A tyrosine on one strand of the target, a SpoVG family protein from a Clostridia bacterium, lay in the middle of the binding site, where the starting nanobody surrounded it with residues from CDR2, CDR3 and the framework. Every structure and binding effect described here, however believable, was computed rather than measured.

Target sequence: MQIEVIKLNKVDHQRIKGLATIKVENFGKIAGIRVIQGDNNLYCVPPNQSYKEDGLRRWMNIITFEQSLWRKIQEKILKRYKEIIGDERERAG

Starting nanobody: EVQLQASGGGFVQPGGSLRLSCAASGYTSNTMLIGWFRQAPGKEREFVSAIVTYGGDATYYADSVKGRFTISRDNSKNTVYLQMNSLRAEDTATYYCAPGYNPLGYDDPEEYQYWGQGTQVTVSS

The predicted pose of the binder on its target:
Amino acid sequence: MQIEVIKLNKVDHQRIKGLATIKVENFGKIAGIRVIQGDNNLYCVPPNQSYKEDGLRRWMNIITFEQSLWRKIQEKILKRYKEIIGDERERAG
Amino acid sequence: EVQLQASGGGFVQPGGSLRLSCAASGYTSNTMLIGWFRQAPGKEREFVSAIVTYGGDATYYADSVKGRFTISRDNSKNTVYLQMNSLRAEDTATYYCAPGYNPLGYDDPEEYQYWGQGTQVTVSS
Repeated sequence: MQIEVIKLNKVDHQRIKGLATIKVENFGKIAGIRVIQGDNNLYCVPPNQSYKEDGLRRWMNIITFEQSLWRKIQEKILKRYKEIIGDERERAG
Repeated sequence: EVQLQASGGGFVQPGGSLRLSCAASGYTSNTMLIGWFRQAPGKEREFVSAIVTYGGDATYYADSVKGRFTISRDNSKNTVYLQMNSLRAEDTATYYCAPGYNPLGYDDPEEYQYWGQGTQVTVSS
């Protein structure tokens, strides 16, 4: 299964740093993957949605990848994000 | 009901250390993170620390515990730990762990469910 990062836009926010779209070979495109800054490292969150249950807001991932595949997807997205930041710092400098 | 059990509390002198454990057996595949919260009598539950459990081990800390507390996970035992060093009297509270489903709400107790019993930490001379 081939995974490609086809879009990654920076987001100007304290915690949300980017928004990614991937293409999954023979399946389609998955948008809405967020790049998030934790206290010590970056990570990704899959696309999700909120809904109400008993008056409380709840969240559900629209898609949940198997752990090993999700680690691979995150690595590709984070590599691309770091390249974008690196290129922008060179141009701004 | 799916509930996480916190353990490892006790009495300790200021400056001392404790390690809390959160047995995560029984939480669902939808869990995105495990959070530690604490509550002193008459106060609201307060965020302490969280660890992302889906795909990696990204961490968050309340400002009041940064540099003193460390959250970690033992994947082979499905257990989350909170190492508490340099304890102070104001750390006295009942400590709870719970599964969370929205990492962007890591510090909001409303984004966590299935609260179990807490473990008491008392820091006193």

Residues are numbered sequentially along each chain, not by an antibody scheme. That central tyrosine was target Y43. All mutations were in the binder, and each mutant was built from and compared with the reference, the best design up to that point.

The N102→M + Q113→E mutant seemed to have lower predicted affinity than the starting design. In CDR3, M102 rested on target W59 as the asparagine had, while E113 replaced a hydrogen bond and packing against target R58 with a salt bridge. Exposed charge pairs often barely repay the water they displace, though either mutation could have been responsible. Both were dropped.

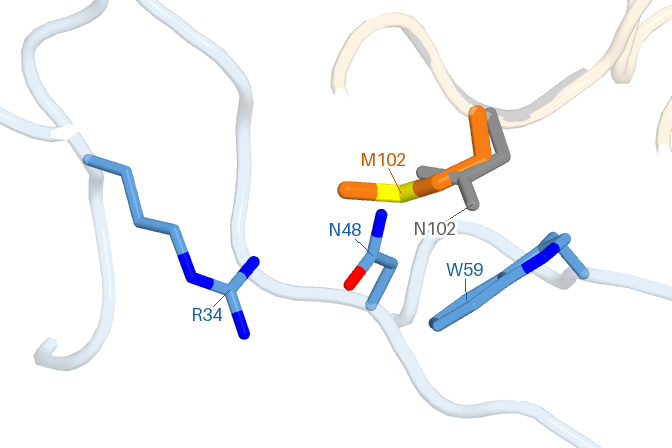
N102→M near target R34, N48 and W59, with the old side chain gray, the new one orange and target residues blue. Only one of the repeated predictions is pictured each time, with dashes for its possible hydrogen bonds; the description keeps to bonds found in a majority of the models.

As a result of S29→N + N30→Q, predicted affinity was gained. Neither CDR1 position had held a steady contact before. The longer Q30 now packed against target M60 and N61 and hydrogen-bonded to the N61 backbone, while N29 brushed N61 and T64. Binder M32 also reached target P46. Recruiting an idle loop probably explained the gain, and this mutant became the reference.

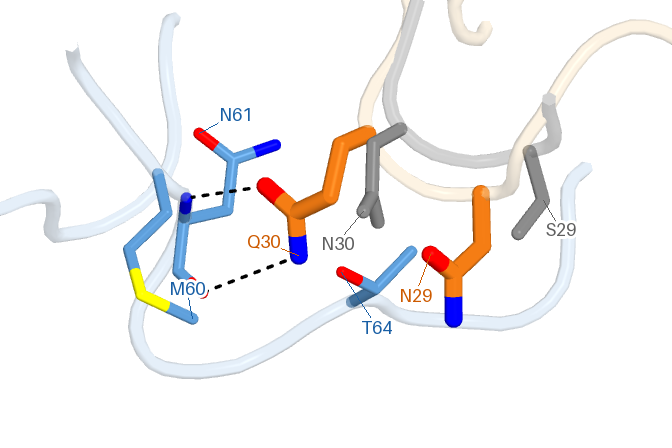
S29→N + N30→Q with target M60, N61 and T64.

My read on V52→I was that it probably made no real difference to modelled affinity. Both branched side chains lay against target Y43 from CDR2, so the extra carbon apparently fitted without adding anything useful. Valine stayed.

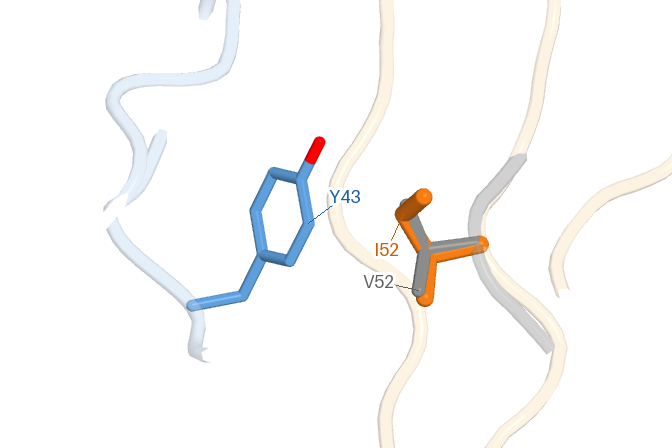
V52→I beside target Y43.

Predicted binding with Q30→D + E111→Y worsened greatly. The shorter D30 only grazed target N61 and T64, losing the packing and the hydrogen bond to the N61 backbone. Aspartate normally has no side-chain hydrogen to donate, which may have mattered here. In CDR3, Y111 turned a faint contact with target W59 into packing, but binder E110 lost its backbone bond to target R58. The pair was discarded.

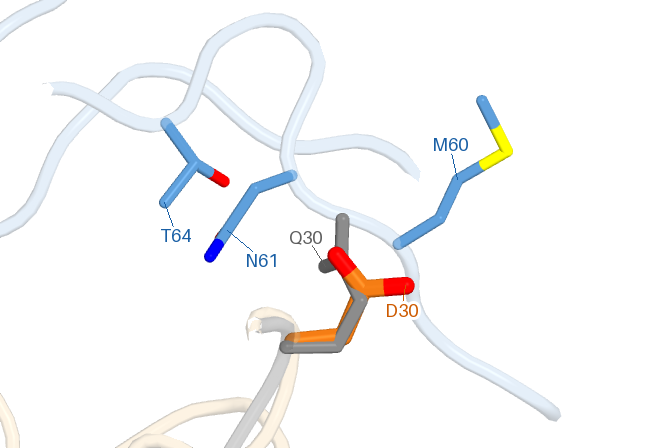
Q30→D with target M60, N61 and T64.

When T59→Y went into the binder, computed affinity rose. This CDR2 residue kept its backbone hydrogen bonds to target D39 and N40, and traded threonine's side-chain bond to N40 for packing against it. Binder D57 gained a backbone bond to N40 too, and N29 settled on target T64. A broad ring seemed to suit this target loop better than a small polar group, and Y59 joined the reference.

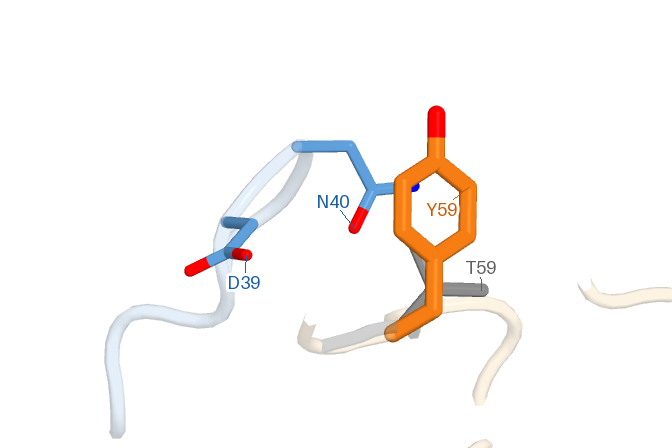
T59→Y next to target D39 and N40.

With Y112→T, the binder was expected to bind far less tightly. The CDR3 tyrosine had hardly reached target R58, yet without it the complex could not be modelled reliably. Direct contacts did not explain this; perhaps the ring supported the shape of its own loop. Y112 was retained.

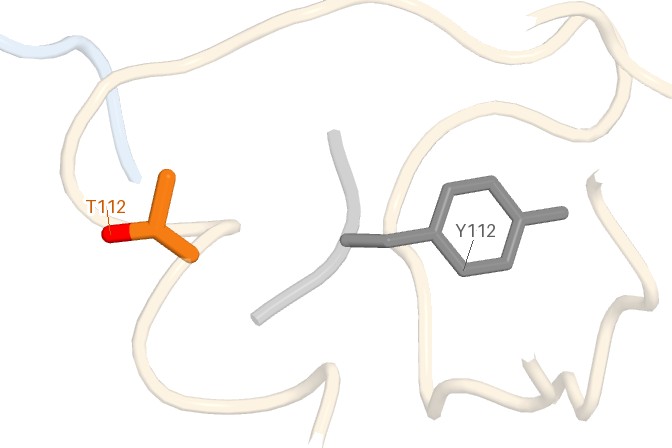
Y112→T laid onto the earlier design's pose, with no target residue near enough to draw.

The G56→A + N102→Y mutant appeared to have higher predicted affinity than the reference. In CDR2, G56 had only skimmed target Q74, whereas A56 packed on Y43. Y102 kept the contact with target W59, now offering ring against ring. Elsewhere, binder Y60 engaged target Q37, and D107 formed a salt bridge with target R15. Either mutation could have helped, and both were carried into the new reference.

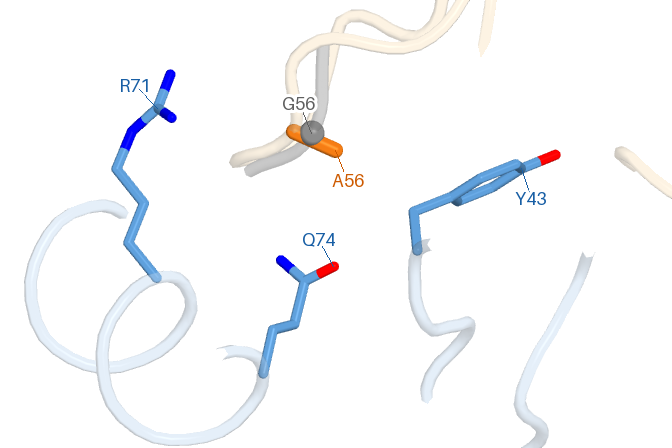
G56→A among target Y43, R71 and Q74.

M32→L + T53→Y cost the binder predicted affinity. In CDR1, methionine had spanned target V45 and P46, but the branched leucine reached only V45. In CDR2, Y53 made no more of target Q67 than threonine had, and binder Y60 lost its hold on target Q37. Shorter reach at 32 or unproductive bulk at 53 could account for the loss, and neither was kept.

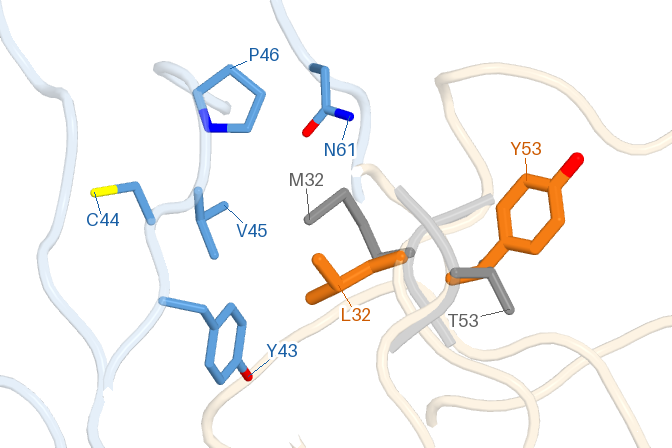
M32→L + T53→Y with target Y43, C44, V45, P46 and N61.

For V52→L + D57→S, my reading of the prediction was a probable large loss in affinity. L52 still lay on target Y43, and S57 preserved the backbone bonds to target N40 and N41. What vanished at 57 was the salt bridge to target R71, which a neutral serine cannot make. That was a plausible cause, although leucine's different branching might also have disturbed CDR2. The reference stood.

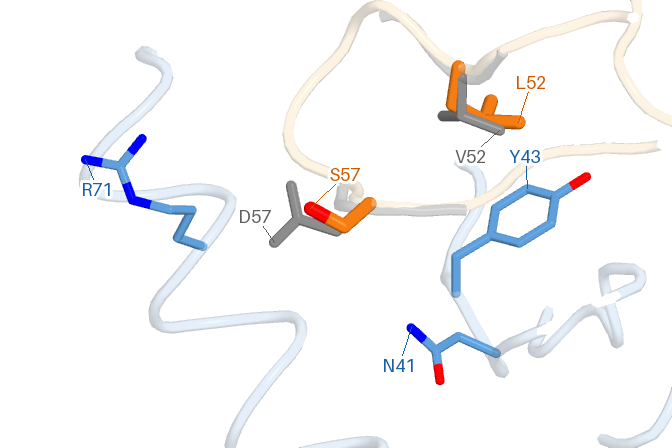
V52→L + D57→S near target N41, Y43 and R71.

Modelled binding with T53→V + A56→G held. V53 stayed as marginal to target Q67 as threonine, and G56 gave up the packing on Y43. This suggested that Y102 had contributed more than A56 when they arrived together, though V53 kept the comparison from being clean. T53 and A56 remained.

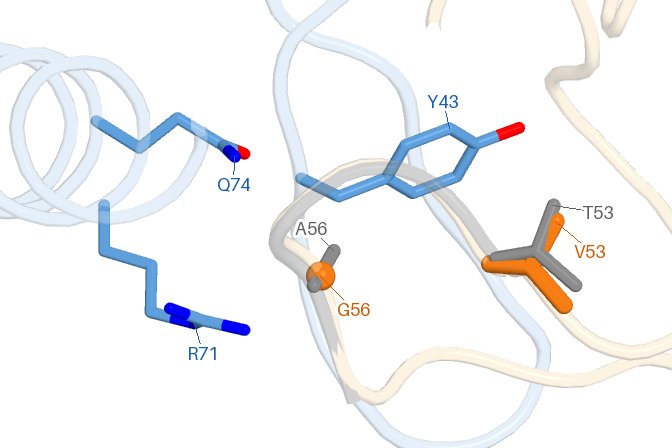
T53→V + A56→G with target Y43, R71 and Q74.

Putting Y54→I into the binder made predicted affinity fall sharply. From CDR2, the tyrosine had packed among target P46, T64, Q67 and W70 and hydrogen-bonded to the F65 backbone. Isoleucine packed on V45 instead, keeping backbone bonds to the target's helix, while neighboring binder G55 lost its bond to Q67. A short aliphatic side chain apparently could not fill this pocket, and the mutation was rejected.

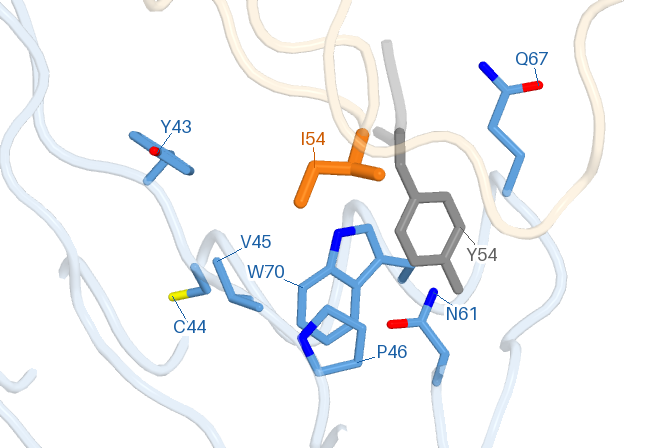
Y54→I amid target Y43, V45, P46, Q67 and W70.

With V52→M + Y54→L, much weaker binding was expected. M52 maintained contact with target Y43, but L54 merely skirted Q67, W70 and Q74, and binder G55 lost its backbone bonds to that helix. Given the isoleucine result, losing the tyrosine was the likelier cause, although methionine was not tested alone. Neither went forward.

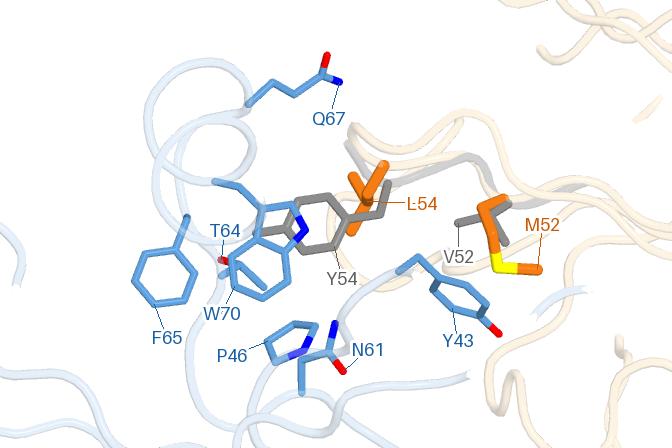
V52→M + Y54→L with target Y43, P46, T64, F65, Q67 and W70.

The T31→I mutant seemingly matched the reference in predicted affinity. Neither side chain at this CDR1 position touched the target steadily, so the added hydrophobic surface had no partner to bury itself against. Threonine was left in place.

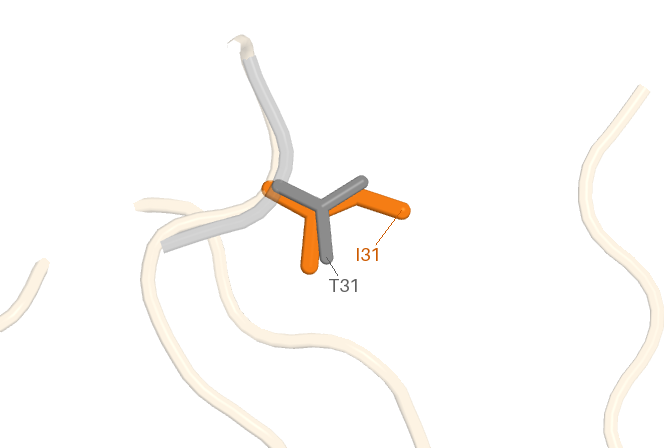
T31→I, with no target residue close enough to be shown.

As a result of Q30→W + Y102→V, a great deal of predicted affinity was lost. Despite its size, W30 barely met target N61 and reproduced neither glutamine's packing on M60 nor its bond to the N61 backbone. V102 still touched target W59, but with a much smaller side chain. Both positions may have suffered, and the pair was set aside.

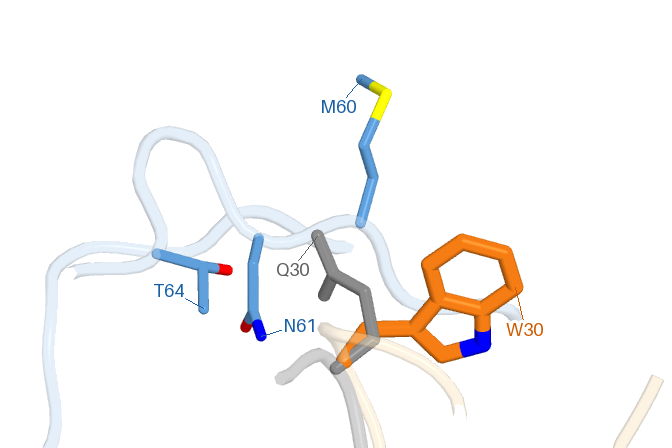
Q30→W beside target M60, N61 and T64.

I read V52→L + D57→E as a likely large drop in computed affinity. L52 again lay on target Y43, and E57 kept the backbone bonds to N40 and N41. Yet the salt bridge to target R71 disappeared even with the charge preserved, suggesting that side-chain length mattered. Because the serine mutant also carried L52, the leucine could equally have caused both losses. The reference was unchanged.

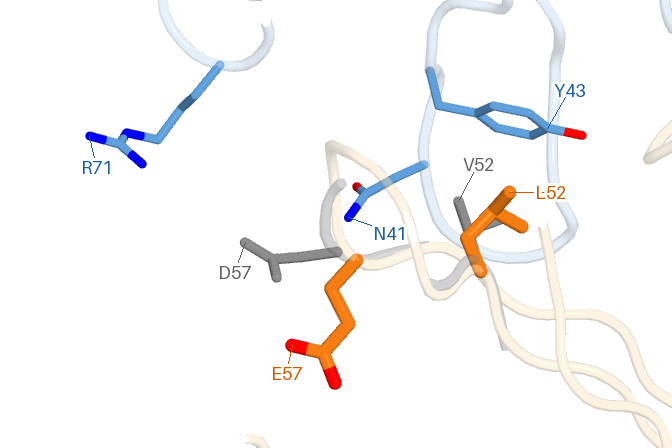
V52→L + D57→E with target N41, Y43 and R71.

Predicted binding with L104→R + E111→Q stayed about level. In CDR3, leucine had packed on target R15, I16 and I36; arginine kept only I16 and brought its charge near target R34. Q111 gave up a salt bridge to target R57. Binder Y60 and Y106 gained contacts with R15, but the contacts did not really explain such tolerance. Neither mutation was adopted.

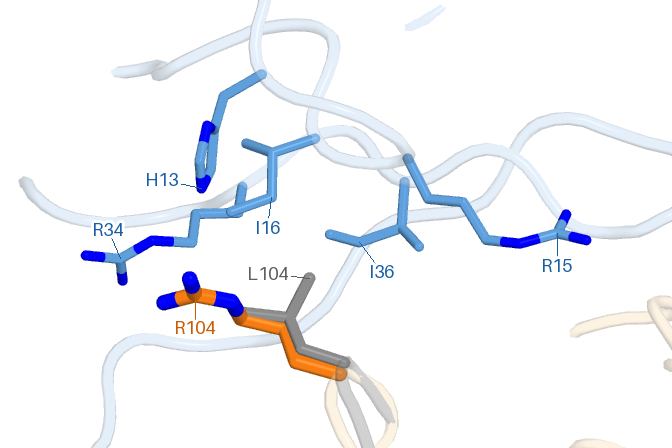
L104→R among target H13, R15, I16, R34 and I36.

When V52→E + D57→E entered the binder, predicted affinity fell steeply. No trustworthy arrangement of the complex emerged, so the new contacts could not be read. A carboxylate replacing the valine against target Y43 would probably be costly to bury, and E57 had already appeared in a mutant lacking the R71 salt bridge. Both were discarded.

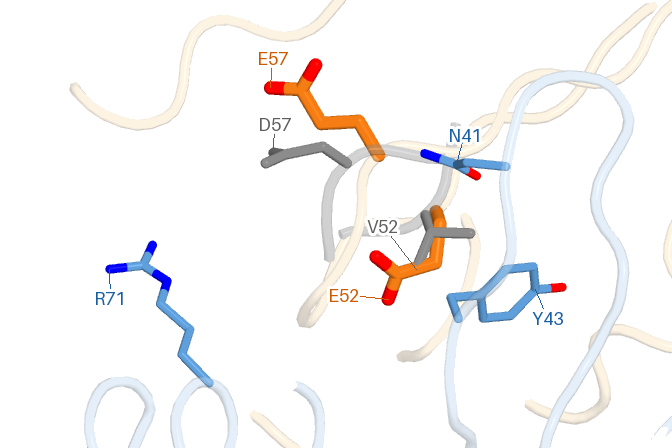
V52→E + D57→E near target N41, Y43 and R71.

With N29→Y + L104→D, the binder was expected to bind about as tightly as before. In the reference, N29 had hydrogen-bonded to target N61, F65 and Q67; Y29 retained only its packing on T64. D104 exchanged leucine's packing for a salt bridge with target R34. Gains and losses may have cancelled, but since arginine had also been tolerated, position 104 more simply looked permissive. The reference was kept.

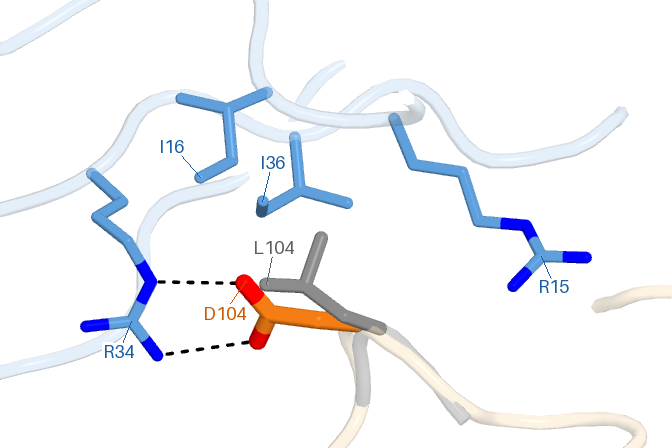
L104→D with target R15, I16, R34 and I36.

The Y54→F mutant showed lower predicted affinity than the reference. Removing just the hydroxyl eliminated the hydrogen bond to the target F65 backbone, and the ring packed only on W70. The loss was milder than with isoleucine, suggesting that the ring supplied part of the benefit and the hydroxyl anchored it in the pocket. Tyrosine stayed.

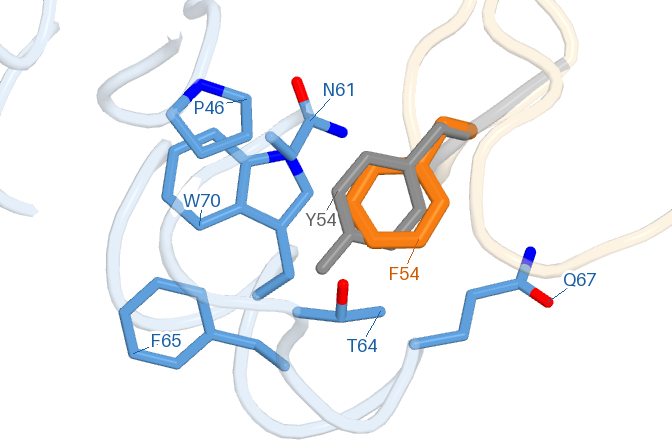
Y54→F with target P46, N61, T64, F65, Q67 and W70.

The best design overall therefore carried S29→N + N30→Q + G56→A + T59→Y + N102→Y. It was predicted to bind far better than the starting nanobody, with a confidently modelled interface.

Final nanobody: EVQLQASGGGFVQPGGSLRLSCAASGYTNQTMLIGWFRQAPGKEREFVSAIVTYGADAYYYADSVKGRFTISRDNSKNTVYLQMNSLRAEDTATYYCAPGYYPLGYDDPEEYQYWGQGTQVTVSS

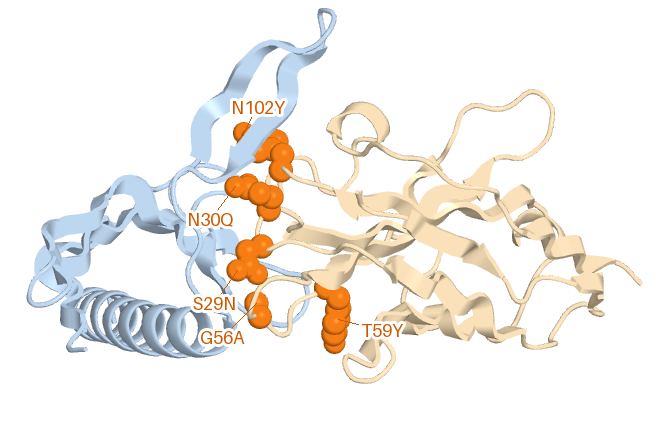
The whole final complex, with the target pale blue, the binder pale orange and side chains that differ from the start as orange spheres.

For this target, the predictions favored an interface built around CDR2. The clearest preference was for tyrosine at binder 54, with its ring among target P46, T64, Q67 and W70 and its hydroxyl on the F65 backbone. They also favored tyrosine at 59 against the target's D39–N40 loop, and valine or isoleucine at 52 on target Y43, which binder A58, Y60 and P103 helped enclose. On evidence from paired mutations, they favored aspartate at 57 facing target R71, glutamine at 30 and methionine at 32 reaching target N61 and P46 respectively, and tyrosine at 102 against target W59. Binder positions 31 and 104 appeared tolerant.

The predictions argued against removing the ring or hydroxyl at 54, and against replacing Y112 with a small residue, despite its slight contact. Mutants that put charge at 52, altered 52 and 57 together, or swapped Q30 for aspartate or tryptophan also fared poorly. Although the site was rich in arginine, adding acidic residues brought no predicted gain; the favored side chains were those with the shape and reach to pack closely and meet the target's backbone.